Mutating a minibinder against FliJ

The starting design is an 88-residue minibinder that lays two helices against the bacterial flagellar protein FliJ. Its second helix makes most of the contacts, with support from the first. Every structure and effect described here is computed by a prediction model, not measured.

The target sequence: MKRFVWRLQRVLDIKTKEEQRKKKELLELTEKLAQARRELLIQNKILQDIISDIASKKPQKRLGEQEFFLKYSTASNEKIKKLKNKINQLELLQREKITEVLKVKRFKEGLEKLRAEAKRQFITEQEKLEQKELDETATISFAREILKPIGS

The starting design: GEEEEEEEEERQEQIERAKKLLAQIGQKIKQTVDTIAKLATAIAETSDKEKKKKAVDDFMDALQQLGQLLWLLYSTIEELIEIIKEAA

In the middle of the interface, the binder's L21, I25, W71 and L72 meet a hydrophobic patch formed by the target's I51, I54, F69 and L70. To one side, binder glutamates face the target's P59 and Q60 loop and nearby R62. To the other, polar binder residues reach the target's N77, K84 and N85. Each design is made from the best so far, the working design, and compared with it.

The binder's E82 rests against the target's P59. Were it mutated from E to R at position 82, how would the binder fare? Likely worse, by the prediction. R82 keeps that contact and hydrogen bonds to the proline's backbone, but the binder's E78 and E79 slip off P59. A positive charge may be unwelcome so near the target's R62.

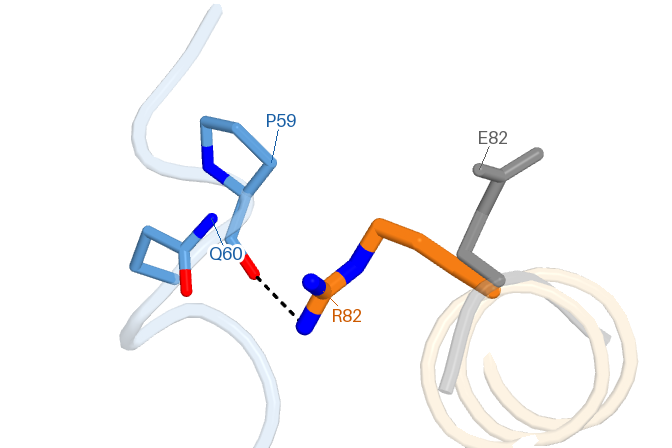
E to R at binder position 82 beside the target's P59 and Q60, with the old side chain gray, the new one orange and target residues blue. Here and below, any dashes link polar atoms that lie close in one sampled model; the text counts only contacts that most of the models share.

The binder's D58 grazes the target's K81, and its E86 packs against and hydrogen bonds to the target's Q60. Will D to E at position 58 with E to D at position 86 strengthen binding? No, it is predicted to be about as strong. E58 remains peripheral and D86 keeps the hydrogen bond, so little changes chemically.

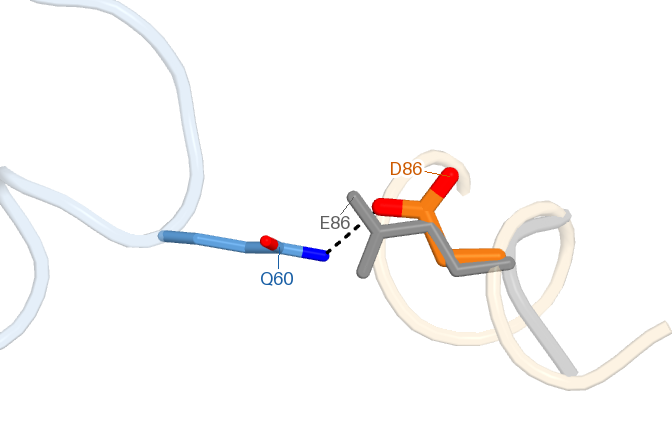
E to D at binder position 86, with the target's Q60.

The binder's L72 sits against the target's Q66, F69 and L70, while its E78 touches the target's P59 and forms a salt bridge with R62. Is a design with L to F at position 72 and E to Y at position 78 going to bind worse? Yes, far worse in the prediction, with no reliable placement on the target. Crowding at 72 or the lost charge at 78 could be responsible.

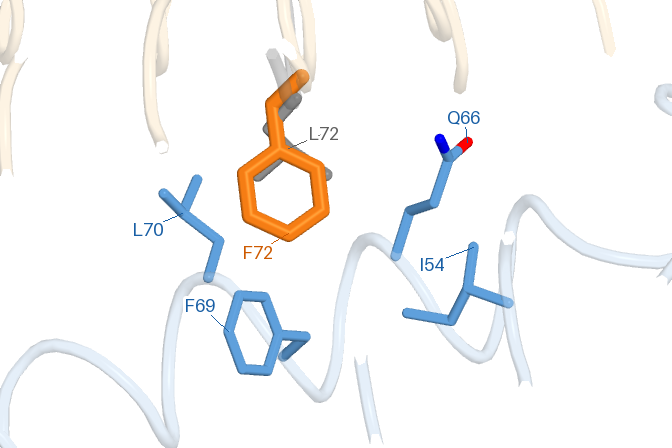
L to F at binder position 72, with the target's I54, Q66, F69 and L70.

Next to L72, the binder's Q68 lies on the target's F69 and hydrogen bonds to N77. Does Q to T at position 68 with L to V at position 72 bring stronger binding? No, predicted binding weakens. T68 touches the target's I51 and F69 but misses N77, and V72 retains only F69. Both side chains probably fall short, though their effects cannot be separated.

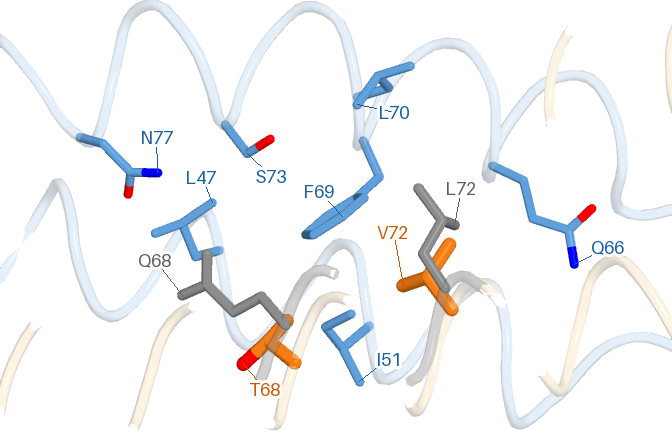
Q to T at binder position 68 and L to V at 72, with the target's I51, Q66, F69, L70 and N77.

The binder's I25 touches the target's L70, and its W71 spans the target's I51, I54 and F69. Does a design with I to W at position 25 and W to V at position 71 retain less affinity? Yes, it is expected to retain less. W25 still meets L70, but V71 reaches only I51, and the binder's Q68 loses its hold on the target's F69 and N77. Losing the broad ring is a plausible cause, though W25 may contribute.

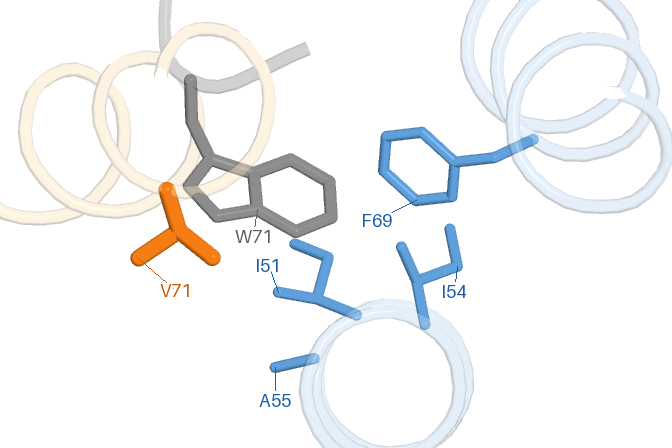
W to V at binder position 71, with the target's I51, I54, A55 and F69.

The binder's E79 lies against the target's P59 and L63 and pairs with R62, while its D58 skims the target's K81. With D to W at position 58 and E to D at position 79, would binding get stronger? No, modelled binding stays about the same. W58 only brushes the target's N85. D79 keeps the salt bridge and adds a hydrogen bond to the target's Q66, perhaps offsetting contacts lost by the binder's Q68 and W71.

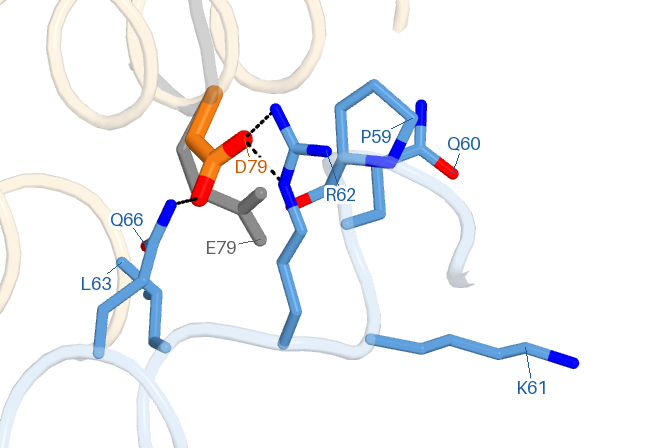
E to D at binder position 79, with the target's P59, R62, L63 and Q66.

The binder's D61 packs against the target's K84 and forms a salt bridge with it. How would D to S at position 61 fare? It is predicted to bind better, and it becomes the working design. S61 hydrogen bonds to K84, and the binder's Q65 settles against the target's N77. A small neutral hydroxyl may fit here more easily than a carboxylate, which is costly to strip of water.

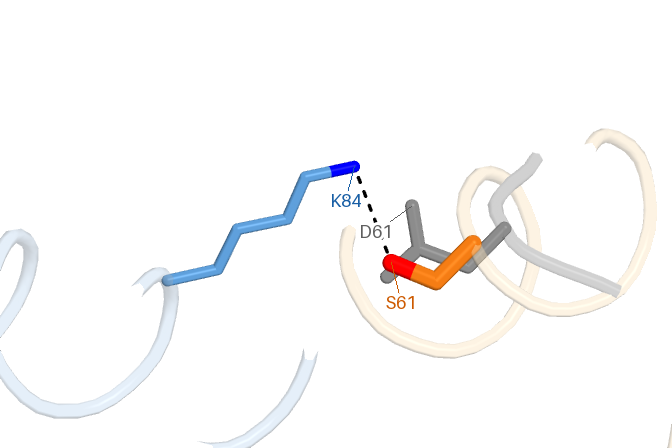
D to S at binder position 61, with the target's K84.

In this working design, the binder's K53 hydrogen bonds to the target's N88. Will K to S at position 53 let it engage more strongly? No, less strongly, the model predicts. S53 makes no lasting contact, probably because serine is too short to bridge the gap.

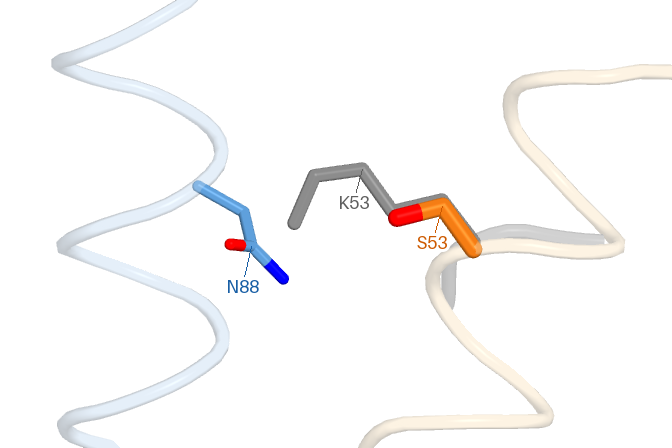
K to S at binder position 53, with the target's N88.

The binder's Q65 leans on the target's N77. Is Q to E at position 65 going to make binding worse? No, it is predicted to be about equal. E65 makes the same contact, which suggests that shape matters more here than charge.

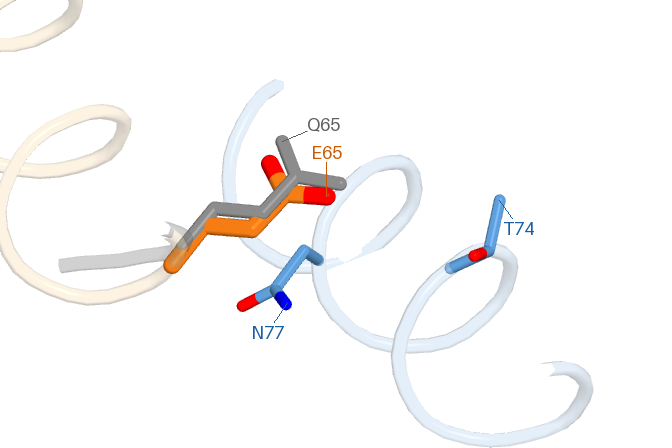
Q to E at binder position 65, with the target's T74 and N77.

The binder's E86 hydrogen bonds to the target's Q60. Does E to D at position 86, this time alone, bring stronger binding? No, computed binding matches the working design. The shorter acid keeps the bond, so either length seems to serve.

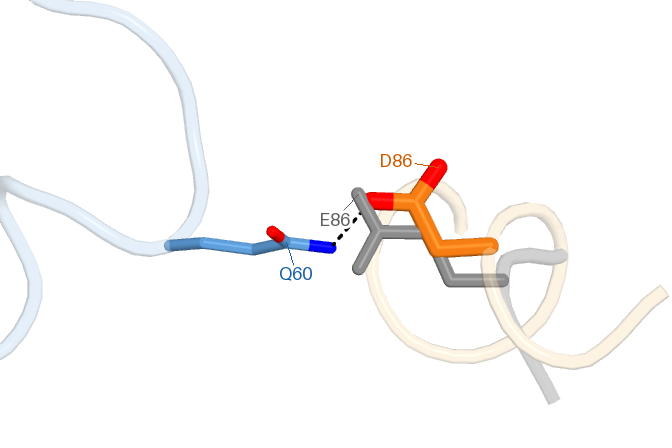
E to D at binder position 86, next to the target's Q60.

The binder's E82 still rests on the target's P59. Does E to Y at position 82 leave less affinity? No, predicted affinity is about the same. Y82 covers the target's P59 and Q60, while the binder's I83 and E86 lose their contacts with Q60. The neutral ring appears to trade one grip for another.

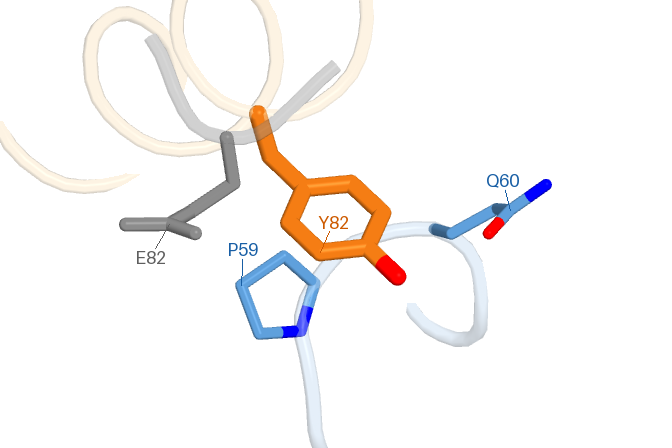
E to Y at binder position 82, with the target's P59 and Q60.

The binder's K54 now only brushes the target's N85. With K to D at position 54, would binding get stronger? No, it is expected to stay about the same. D54 finds a hydrogen bond to the target's N88, but a bond on this probably water-exposed edge may be worth little.

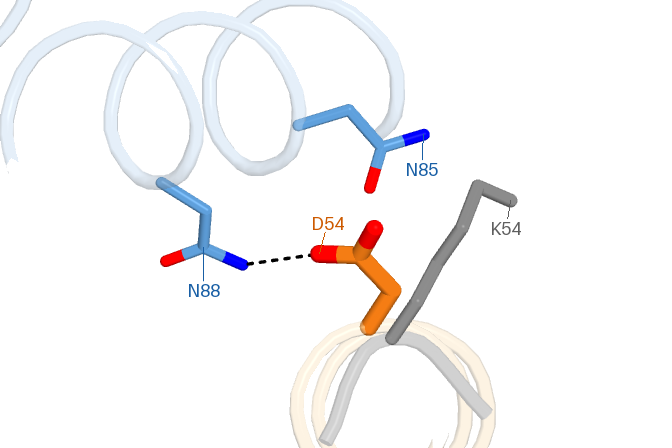
K to D at binder position 54, with the target's N85 and N88.

The binder's L21 nestles against the target's Q66, E67 and L70, and its K53 bonds to the target's N88. How would L to T at position 21 with K to R at position 53 fare? Far worse, by the prediction, and the model finds no dependable arrangement for the complex. A small polar residue at the hydrophobic center is the likelier culprit, but neither mutation is tested alone.

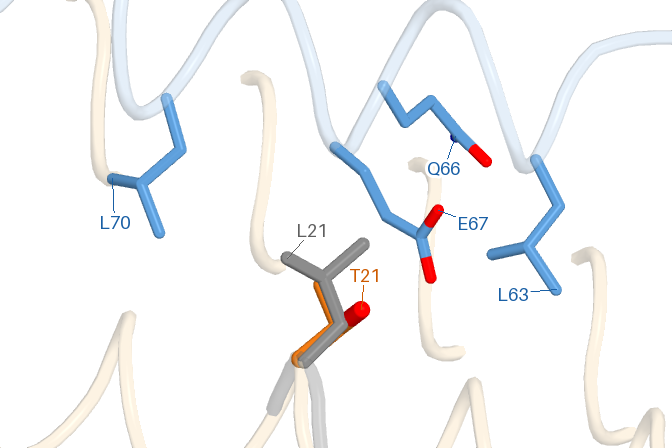
L to T at binder position 21, laid onto the earlier design's pose, with the target's L63, Q66, E67 and L70.

The binder's E50 makes glancing contact with the target's L92 and R95. Will E to S at position 50 strengthen engagement? No, predicted binding is about as strong. S50 has no persistent partner, and there was apparently little to lose.

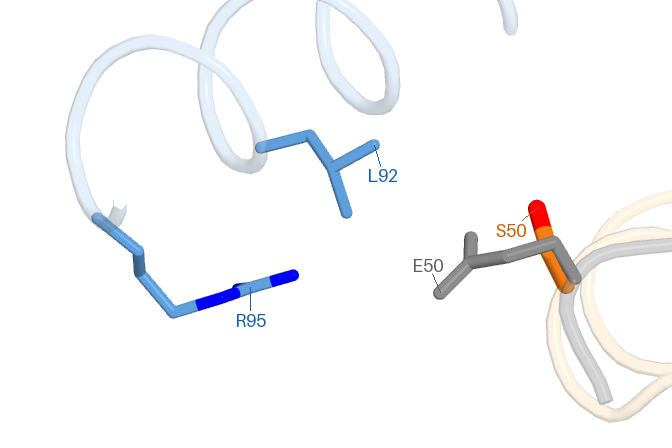
E to S at binder position 50, with the target's L92 and R95.

The binder's D58 skims the target's K81 and N85, while its L72 fits against the target's Q66, F69 and L70. Is D to E at position 58 with L to M at position 72 going to bind worse? Yes, far worse in the model. E58 stays marginal, but M72 loses Q66, and the binder's S75 and E79 lose polar links to the target's Q66, Q60 and R62. Since E58 appeared harmless in an earlier pair, suspicion falls on methionine, which may not reproduce leucine's branched shape.

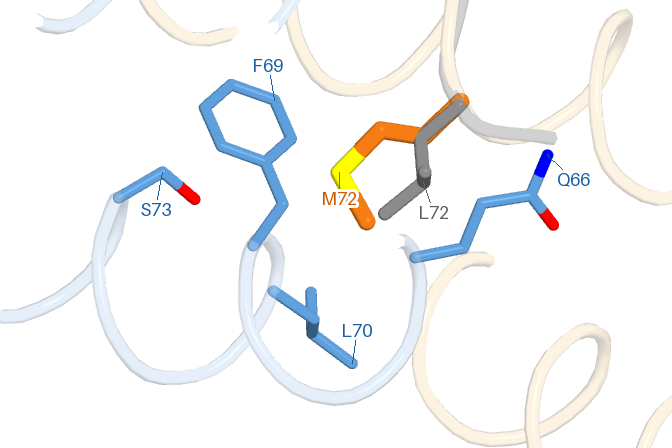
L to M at binder position 72, with the target's Q66, F69, L70 and S73.

The binder's S61 bonds to the target's K84. Its E79 touches the target's P59 and L63, bonds to the Q60 backbone and pairs with R62. Does S to T at position 61 with E to T at position 79 bring stronger binding? Yes, stronger binding is predicted, and this becomes the working design. T61 keeps the K84 bond, while T79 packs on P59 and hydrogen bonds to its backbone, R62 and Q66. The binder's A18 also meets the target's L63. Compact side chains may let the helices sit closer, though the credit belongs to the pair.

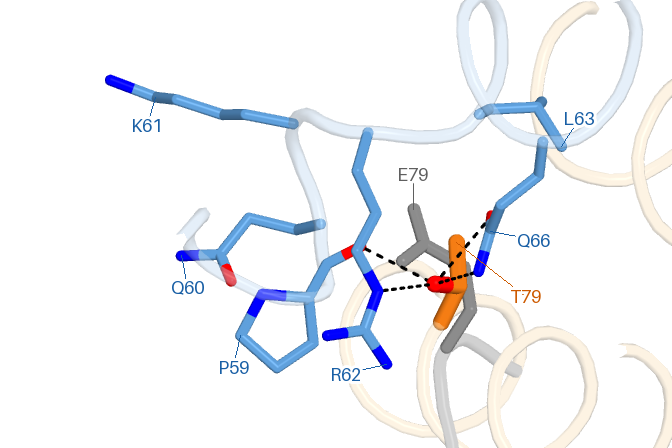
E to T at binder position 79, with the target's P59, Q60, R62, L63 and Q66.

The binder's D57 hydrogen bonds to the target's N88. Does D to N at position 57 leave less affinity? No, computed affinity holds about level. N57 keeps the bond and touches the target's K84, while the binder's K53 swaps its N88 bond for a salt bridge with the target's E91. The charge at 57 seems dispensable.

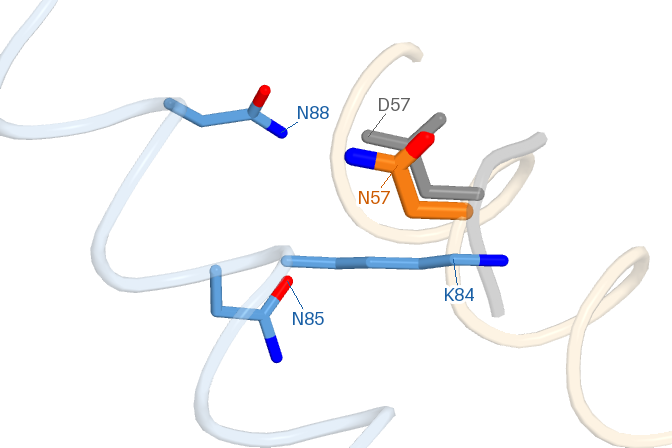
D to N at binder position 57, with the target's K84, N85 and N88.

The binder's E50 now forms a salt bridge with the target's R95. With E to Q at position 50, would binding get stronger? No, it is predicted to stay about the same. Q50 only grazes the target's L92, so that outlying bridge probably adds little.

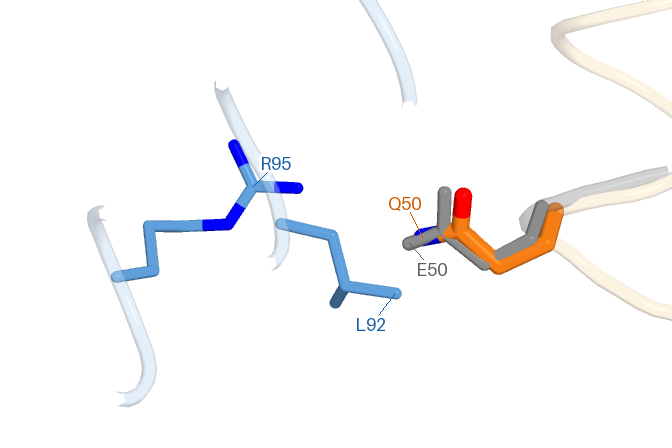
E to Q at binder position 50, with the target's L92 and R95.

The binder's D57 bonds to the target's N88, and its K85 has no regular partner. How would D to N at position 57 with K to R at position 85 fare? Likely on par, the model says. N57 behaves as before, and R85 also stays clear of the target, which probably explains the lack of change.

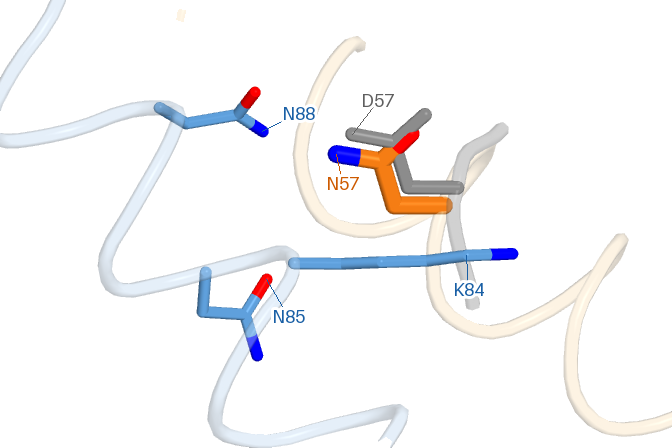
D to N at binder position 57, beside the target's K84, N85 and N88.

The best design overall carries D to T at position 61 and E to T at position 79. It is predicted to bind far better than the start, with a confidently modelled interface.

Its sequence: GEEEEEEEEERQEQIERAKKLLAQIGQKIKQTVDTIAKLATAIAETSDKEKKKKAVDDFMTALQQLGQLLWLLYSTIETLIEIIKEAA

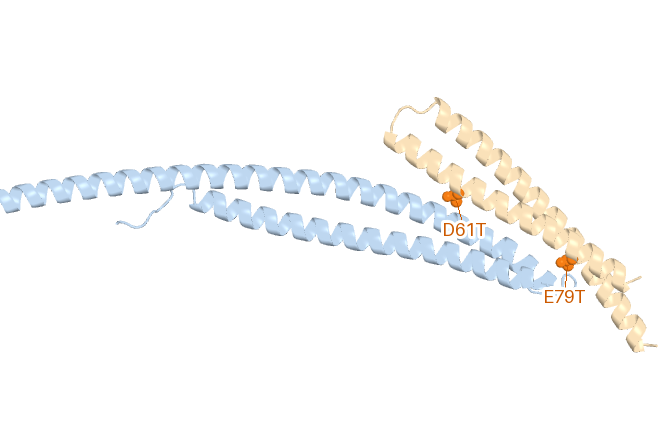
The final complex, with the target pale blue, the binder pale orange and side chains that differ from the start as orange spheres.

Against this target, the predictions favor an intact hydrophobic center: binder leucines at 21 and 72 against the target's Q66 and L70, and a broad W71 over the target's I51, I54 and F69, with the binder's I25 and Q68 alongside. Every design that alters these loses ground, though always with paired mutations.

Around that center, they favor small hydroxyl side chains at binder position 61, facing the target's K84, and, on paired evidence, at 79, facing the target's P59, R62 and Q66. Binder position 53 does better with a long lysine than with serine. Arginine at 82 is best avoided, and E78 is safest kept for its salt bridge to the target's R62. Binder positions 50, 54, 57, 58, 65, 85 and 86 tolerate the mutations tried, with no predicted gain.